Scientist: The target is the HIT family hydrolase from Bacillus coahuilensis, possibly one domain of it. An 80-residue minibinder covers a mixed surface there: acidic side chains beside a few basic ones, with histidine, proline and leucine on nearby loops. These are the two chains, each numbered along its length.

Target: MIETCFGCRLANKEEPVHMIWENDYVSCFLDHLPFNDGHVLILPKKHVRYLHEMDETTLMEVMGAVQLISAGVHQAFEPDGITICQNGGSFDDLTHFHMHVVPRCKGQDFAEFYREDTEEAAANSTRLLETKDKLVKAILHCEVGVK

Starting binder: LKRRFVLSKELDSFFKRVFRMDEEAINRFGKFVSRLERYDTEEEAVAAFEEFVRRLMKRHGIDSEEDLRRLVELFRESFQ

Computed backbone of the complex, before any changes:
């Protein structure tokens, strides 16, 4: 845990987050600036900057969380698709490794998620607490329905 | 949010100074403020503002933790 790292503070509850799911290795919470409802960030709790520096146990826990969150997003939002990505180096806004799980809709331009000059493409005002409640319930069903 | 957000003159002028009166940055700030109802607590809104400013500073080639901390402090002080 590195206190000067914003990602570390988020992943370790030093900053307020809408936590969807967590264990000893990972934190999964809503993006404060979501592209769409259900936009989730998945971070290791330890400070890791780059994927190639991540130990195998943490890597497996992160990817397991991505799998679970993806299932929950499908259940809760029935999106047209899901973008799963990681932006590293100069494009890492948190100074900390994190995966995005982003619900996608057919009416939105494919590249809009990555536009630096975004105008009003994702003018979403849904309360994050409401999105959290929906996803937490969906995640519980996905855990039970893993067969 | 229990308290209302009121954009202070200090926050507004300092933001504009940091971003050198860039119209896009000012517009994005206005949109961020217009969406504060999505957050449940002042602390959540403040964390979101820090994330917003970090992204915007990177976009504009600004690398100043001092300015970031001051912006966050002024934002926090803008709840009445």
């Amino acid at each position: 845990m590195i206190e000067t790292c914003f990602g570390c503070r988020l992943a370790n509850k030093e900053e307020p987050v809408h936590m969807i799911w967590e264990n000893d290795y990972v934190s999964c919470f809503l993006d404060h600036l979501p592209f769409n409802d259900g936009h989730v960030l998945i971070l290791p709790k330890k400070h890791v900057r780059y994927l190639h520096e991540m130990d195998e146990t943490t890597l497996m826990e992160v990817m397991g969380a991505v799998q679970l969150i993806s299932a929950g997003v499908h259940q809760a939002f029935e999106p047209d698709g899901i973008t799963i990505c990681q932006n590293g180096g100069s494009f890492d806004d948190l100074t900390h490794f994190h995966m995005h799980v982003v619900p996608r809709c057919k009416g939105q331009d494919f590249a809009e998620f990555y536009r630096e000059d975004t105008e009003e493409a994702a003018a979403n005002s849904t309360r994050l607490l409401e999105t959290k409640d929906k996803l937490v319930k969906a995640i519980l069903h996905c855990e039970v329905g893993v067969k | 949010l229990k308290r209302r957000f009121v954009l202070s003159k200090e926050l507004d002028s300092f933001f504009k100074r940091v971003f050198r009166m860039d119209e896009e940055a000012i517009n994005r700030f206005g949109k961020f403020v217009s969406r504060l109802e999505r957050y449940d607590t002042e602390e959540e809104a403040v964390a979101a503002f820090e994330e917003f400013v970090r992204r915007l500073m990177k976009r504009h080639g600004i690398d100043s933790e001092e300015d970031l901390r001051r912006l966050v402090e002024l934002f926090r002080e803008s709840f009445q």

What holds them together?

Colleague: Everything here, poses and binding effects alike, is computed; it is plausible, but none of it is measured. In the starting model, binder helix 2 runs along the target's Glu116 to Glu120, with Lys31 bonding to the backbone of Glu119. Phe32 and Phe52 lie on target Leu33. On helix 3, Glu44 bonds to His18, Glu50 pairs with Arg9, and Arg55 pairs with Asp93. In the loop between the helices, Asp40 pairs with Arg127. Each mutant is compared with the running best, which is this design to begin with.

Scientist: Take R38I/K58R, at the end of helix 2 and on helix 3. How does it fare?

Colleague: It is predicted to bind more weakly, so the starting design stays the running best. Arg38 lies against Pro34 and pairs backbone to backbone with Leu128, while Lys58 bonds to the backbone of Asp92. The mutant has no reliable modelled pose, so its new contacts are unknown. K58R keeps the positive charge, and the old contacts don't say which replacement does the harm.

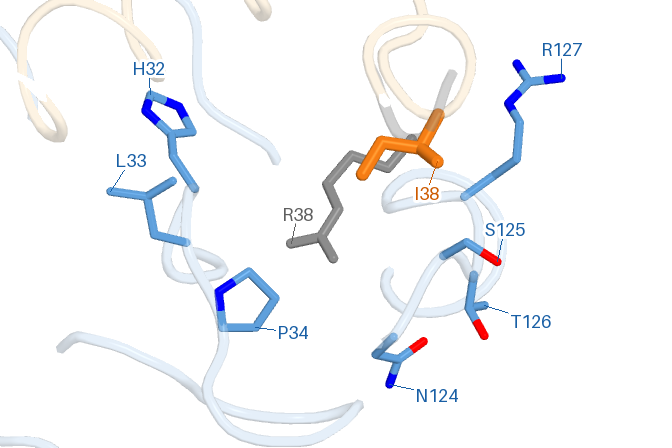
R38I is overlaid on the earlier pose, with the old side chain in gray, the new one in orange, and target residues including Pro34 and Leu33 in blue. In every panel, a dashed line is a polar contact in that particular model; only those that persist from model to model count as bonds in the text.

Scientist: What about E42V/E44W, both on helix 3?

Colleague: Predicted affinity falls. Glu42 has no steady partner on the target, but Glu44 bonds to His18 and rests against it. Tryptophan lacks glutamate's negative charge, which may cost that polar contact. The mutant's pose is too uncertain to confirm this.

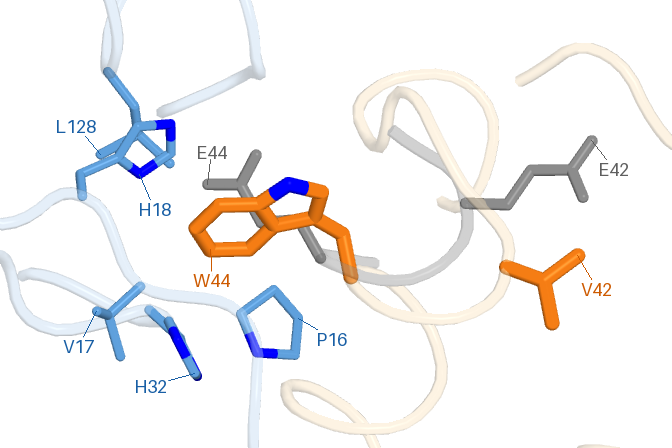
E44W and E42V are shown near target residues Pro16, Val17, His18, His32 and Leu128.

Scientist: Next is E24Q/D40H/E43Y/F52W, spread over helix 2, the loop and helix 3.

Colleague: This one underperforms in silico by a large margin. Glu24 touches Asp117, Asp40 pairs with Arg127, Glu43 is only loosely near Pro16, and Phe52 covers Leu33. D40H probably weakens the pairing with Arg127, since it removes a negative charge. Four replacements arrive together, though, without a dependable pose, so the blame can't be divided.

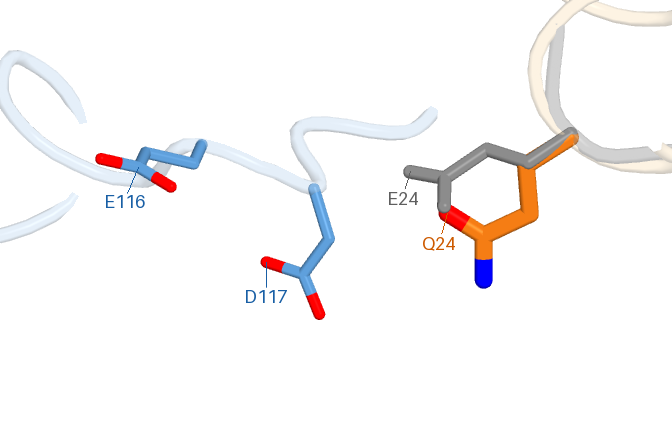
E24Q is overlaid on the earlier pose beside target residues Glu116 and Asp117.

Scientist: And K58R/R69E, on helices 3 and 4?

Colleague: Predicted affinity decreases sharply. Lys58 bonds to the backbone of Asp92, and arginine keeps its charge. Arg69 has no steady target contact to lose, so the interface doesn't explain the size of the drop. The model of the mutant is not firm enough to help.

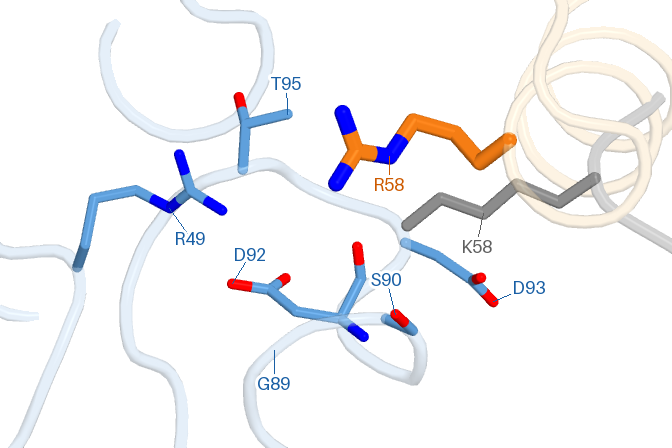
K58R is shown with target residues Arg49, Ser90, Asp92 and Asp93 nearby.

Scientist: How about K31N/R35K/R38K/E43K? Three of those are on helix 2, one on helix 3.

Colleague: It is predicted to bind far worse. Lys31 bonds to the backbone of Glu119 and touches Glu120; Arg35 sits loosely near Ala122; Arg38 and Glu43 both lie near prolines. K31N removes a positive charge beside two glutamates, a likely part of the loss. The other three replacements may contribute, and no trustworthy pose separates them.

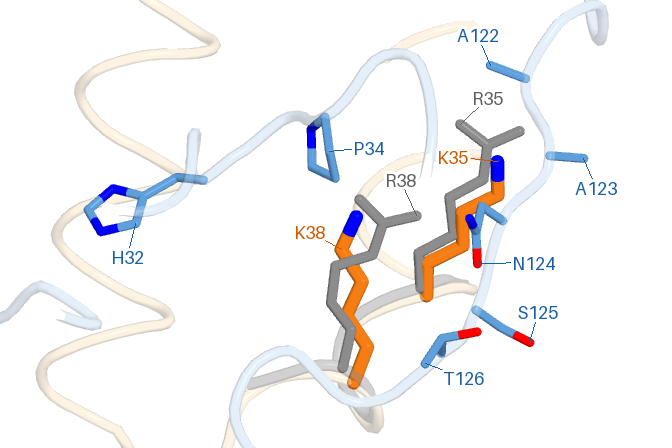
R38K and R35K are overlaid on the earlier pose near target residues Pro34, Ala122, Asn124 and Ser125.

Scientist: Then R55N/K58H, one helical turn apart on helix 3?

Colleague: The mutant is predicted to bind worse. Arg55 forms a salt bridge with Asp93, and Lys58 bonds to the backbone of Asp92. Neutral asparagine can't make that salt bridge, which plausibly accounts for some of the loss. K58H changes at the same time, and the new contacts remain unresolved.

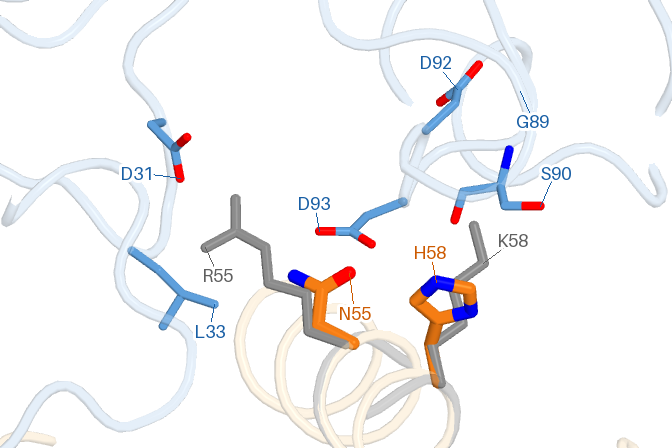
R55N and K58H are overlaid on the earlier pose near target residues Asp31, Ser90, Asp92 and Asp93.

Scientist: What happens with E24M/K31L/R35L/A48F, which adds nonpolar side chains to helices 2 and 3?

Colleague: Predicted affinity falls steeply. Glu24 touches Asp117, Lys31 bonds to the backbone of Glu119, Arg35 is loosely near Ala122, and Ala48 rests on His32. At position 31, leucine brings no charge to an acidic patch, a probable weakness. The uncertain pose leaves the shares of the other three open.

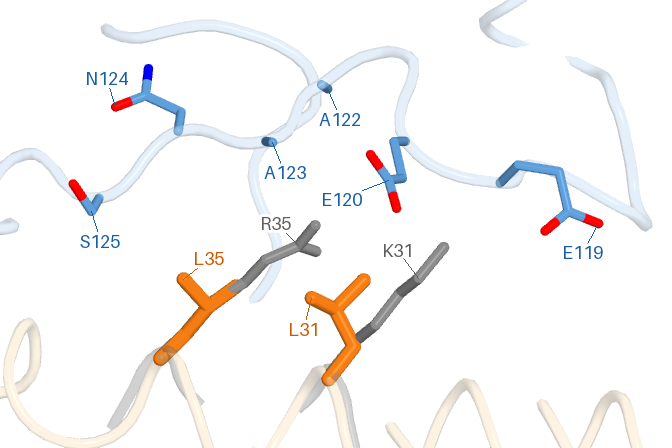
K31L and R35L are overlaid on the earlier pose near target residues Glu119, Glu120, Ala122 and Asn124.

Scientist: E44Q/E50Q changes two helix 3 glutamates to their neutral relatives. What is its effect?

Colleague: A large one: the mutant is predicted to bind much more weakly. Glu44 bonds to His18. Glu50 touches Phe6 and pairs with Arg9, although it also sits near the like charge of Glu15. Glutamine is similar in size but uncharged, so losing the Arg9 salt bridge is a reasonable suspect. The pose is unsettled, and the two replacements aren't tested apart.

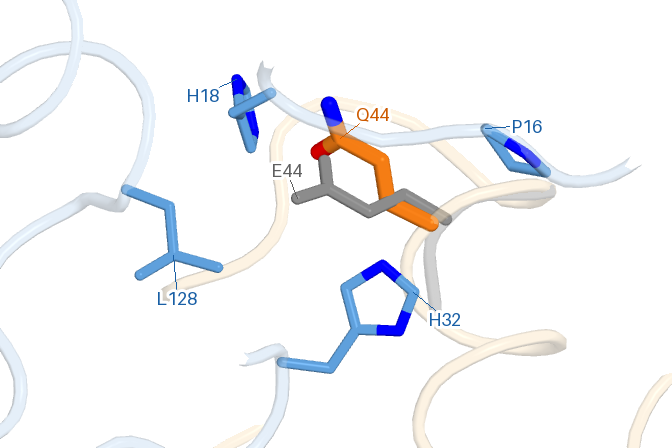
E44Q is overlaid on the earlier pose near target residues Pro16, His18, His32 and Leu128.

Scientist: And R38Y/F52L, on helices 2 and 3?

Colleague: Far below the running best in predicted affinity. Arg38 lies on Pro34 and pairs through its backbone with Leu128; Phe52 covers Leu33. Leucine is smaller than phenylalanine and may cover Leu33 less well. R38Y could matter equally, and the mutant's contacts can't be read with confidence.

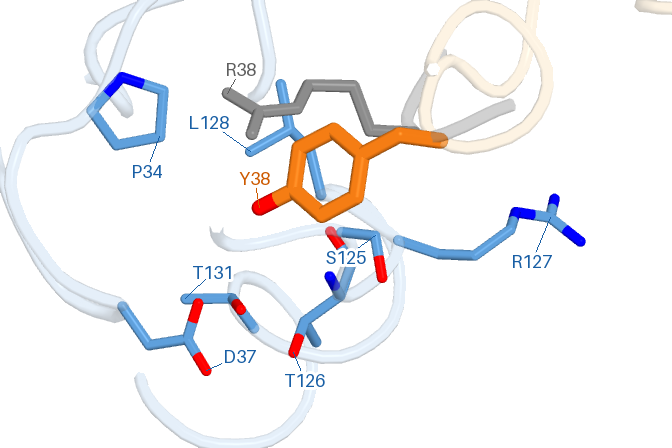
R38Y is overlaid on the earlier pose near target residues Pro34, Ser125, Arg127 and Leu128.

Scientist: Consider E24Q/K31N/E37K/R54P, three on helix 2 and the last within helix 3.

Colleague: It underperforms heavily in silico. Glu24 touches Asp117, Lys31 bonds to the backbone of Glu119, Glu37 is loosely near Arg127, and Arg54 lies on Phe6 despite Arg9's like charge nearby. Proline tends to disrupt helices, so R54P may disturb more than its own contact. That is an inference, as the bound pose is unclear and K31N is present too.

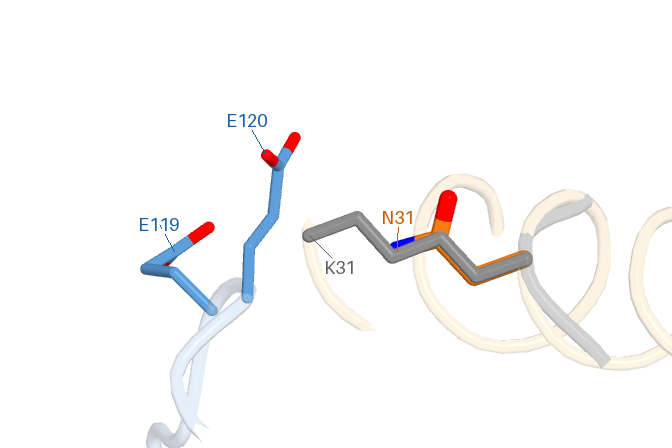
K31N is overlaid on the earlier pose beside target residues Glu119 and Glu120.

Scientist: Y39F/R59K changes the loop and helix 3. Does it help or hurt?

Colleague: It hurts: predicted affinity falls. This pose is readable. Tyr39 bonds to the backbone of His32 and touches Leu128, whereas Phe39 is only loosely near Ser125. Lys59 still touches Glu116 and bonds to its backbone. Phenylalanine has no hydroxyl group to replace tyrosine's bond, a likely factor. Arg38 also shifts from Pro34 to Asn124 and Ser125, and Phe32 loses Leu33.

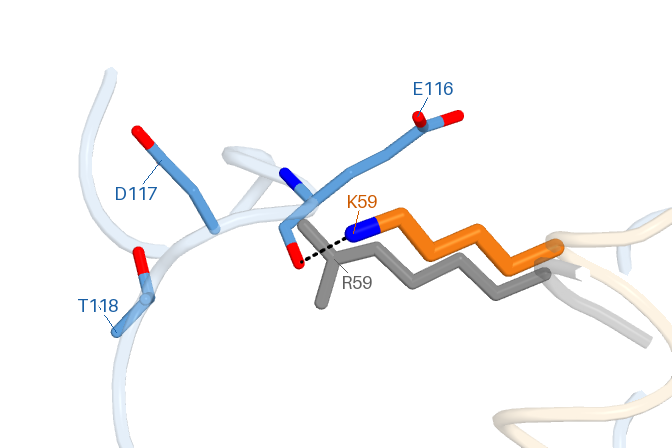
R59K is shown with target residues Glu116, Asp117 and Thr118.

Scientist: Now E51M/K58R, both on helix 3.

Colleague: It is predicted to bind far more tightly, and it becomes the running best. Glu51 bonds to His32 and touches Phe6 and Leu33, but sits near Asp31, a like charge. Met51 touches Phe6, His32 and Leu33 without that charge, which probably helps. Arg58 lies on Phe91 and Asp93 and pairs with Glu116. K58R also occurs in two weaker mutants, but nothing here tests E51M alone.

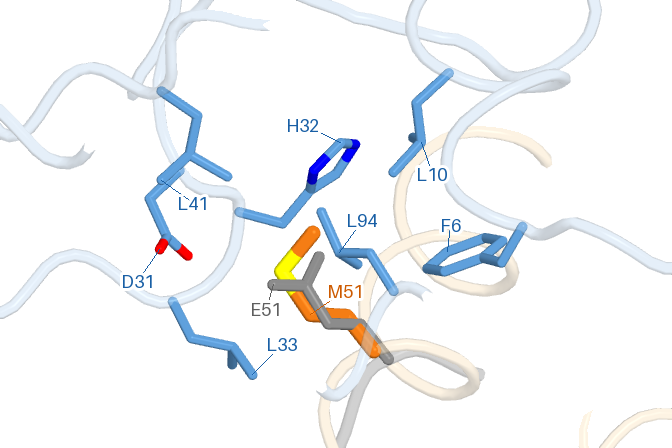
E51M is shown among target residues Phe6, Asp31, His32, Leu33 and Leu94.

Scientist: With Met51 and Arg58 kept, what does R38I/E42V/E44W/A47V do?

Colleague: Predicted affinity rises again, so all four replacements are carried forward. Ile38 rests on Ala122 and Asn124. Trp44 gives up the His18 bond but spreads over Pro16, Val17, His18 and His32. Val47 makes firmer contact with Phe6, Glu15, Pro16 and His32, and Val42 still has no steady partner. The added nonpolar surface may outweigh Tyr39's lost bond to His32, but the four aren't separated.

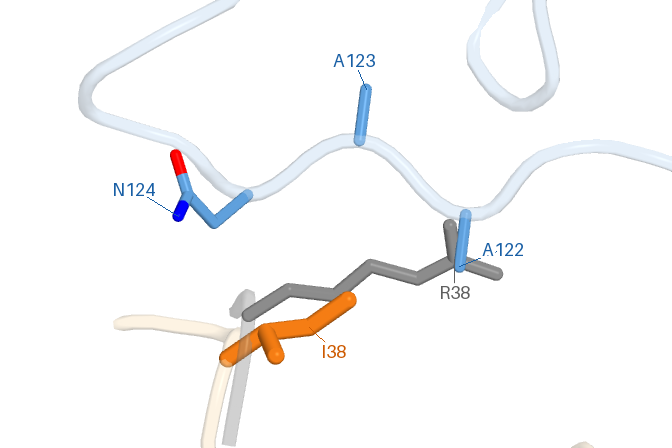
R38I is shown on the new pose, with the old binder overlaid, near target residues Ala122, Ala123 and Asn124.

Scientist: I38R/W44E restores the original residues at two of those positions. What follows?

Colleague: The mutant is predicted to bind worse, so Ile38 and Trp44 stay. Arg38 keeps Asn124 and gains backbone bonds with Ser125, but loses Ala122. Glu44 bonds to Ser125 here, not His18, and Met51 loses Leu94. Swapping a nonpolar side chain for a charged one at 38 may be the cost, though W44E changes alongside it.

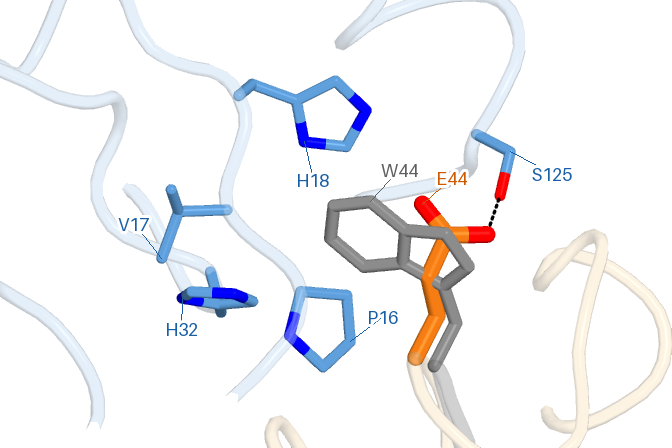
W44E is shown near target residues Pro16, Val17, His18, His32 and Ser125.

Scientist: What of R35A/Y39D/F52Y/R58D, across helix 2, the loop and helix 3?

Colleague: It is predicted to bind far more weakly. Arg35's salt bridge with Glu119 disappears, and Ala35 is only loosely near Ala122. Asp39 finds no steady contact, and Tyr52 stays loosely near Leu33. Arg58 pairs with Asp93, whereas Asp58 puts a negative charge near Asp92 and Asp93. That repulsion probably contributes, among four simultaneous replacements.

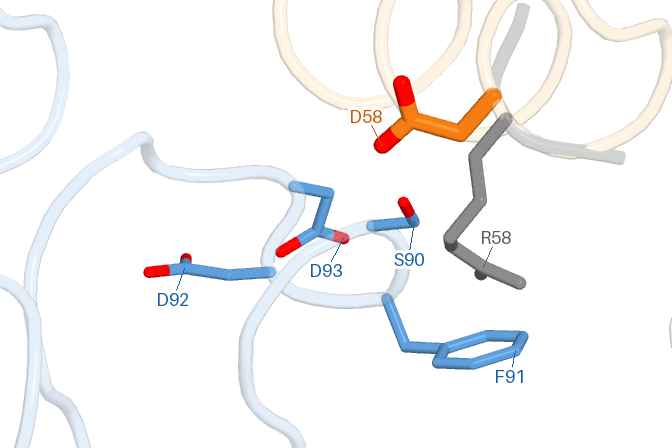
R58D is shown near target residues Ser90, Phe91, Asp92 and Asp93.

Scientist: K31R/W44E pairs a helix 2 replacement with the return of Glu44. How does that compare?

Colleague: It outperforms the running best in silico and takes its place. Lys31 pairs with Glu119; Arg31 keeps the positive charge and pairs with Asp117. Glu44 regains its bond to His18. Phe32 returns to Leu33 and Ile38 reaches Pro34, while Met51 loses Leu94. Keeping charge at 31 suits this acidic patch, but the gain can't be assigned to either replacement alone.

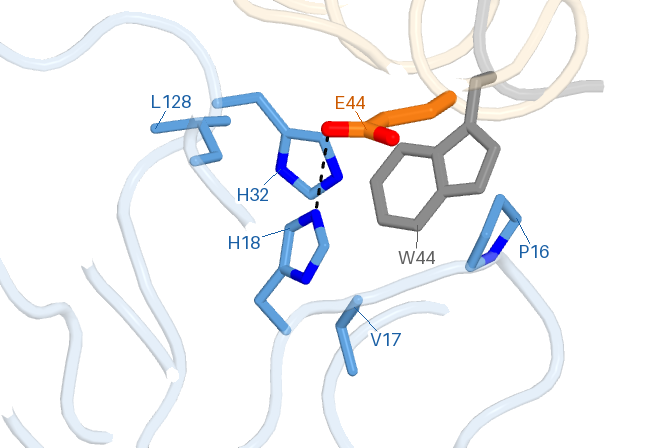
W44E is shown near target residues Pro16, Val17, His18, His32 and Leu128.

Scientist: And E44T/A48K/R54Y/R59D, all on helix 3?

Colleague: Predicted affinity drops dramatically, and the running best stands. Glu44 bonds to His18, Ala48 is loosely near His32 and Leu33, Arg54 lies on Phe6, and Arg59 pairs with Glu116. R59D would set two negative charges near each other, a plausible problem. No reliable pose shows what the four replacements do together.

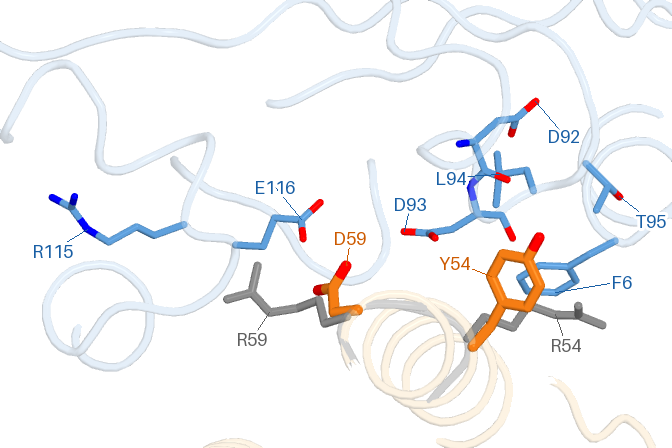
R54Y and R59D are overlaid on the earlier pose near target residues Phe6, Asp93, Arg115 and Glu116.

Scientist: So which design is best overall, and how does it differ from the start?

Colleague: The K31R/W44E mutant is. It is predicted to bind far more tightly than the start and carries K31R, R38I, E42V, A47V, E51M and K58R, with Glu44 back in place.

Final binder: LKRRFVLSKELDSFFKRVFRMDEEAINRFGRFVSRLEIYDTVEEAVVAFEMFVRRLMRRHGIDSEEDLRRLVELFRESFQ

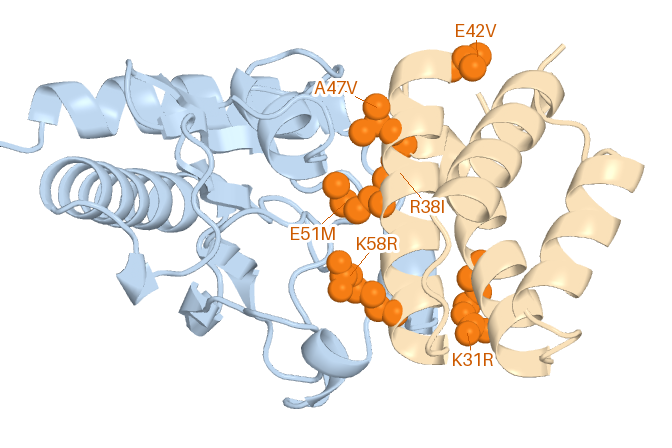
The whole final complex is shown with the target in pale blue, the binder in pale orange, and the side chains that differ from the start as orange spheres.

Scientist: What does this target want from a binder?

Colleague: The predictions favor matching each patch by charge. Binder positions 28 and 31 want positive side chains facing Asp117; Asn or Leu at 31 appears only in much weaker mutants. Positions 55, 58 and 59 also suit positive charge, near Asp93 and Glu116, and aspartate at 58 or 59 is best avoided. Negative side chains fit at 40, 44 and 50, facing Arg127, His18 and Arg9. Trp44 appears in one weaker and one stronger mutant, so its own effect is unclear.

Nonpolar contact is favored at 47 and 51, where Val and Met meet Phe6 and His32. At 51, the predictions favor avoiding negative charge near Asp31. Ile38 belongs to the best design, beside Pro34 and Leu128, but R38I also occurs in a weaker mutant, so its value may depend on its surroundings. Phe52 and Tyr39 look worth keeping, since every mutant that changes either is predicted to be weaker, always alongside other replacements. Proline within helix 3 looks risky, too. Most of these replacements are tested only in combination, so each lesson is a lead for single-replacement tests.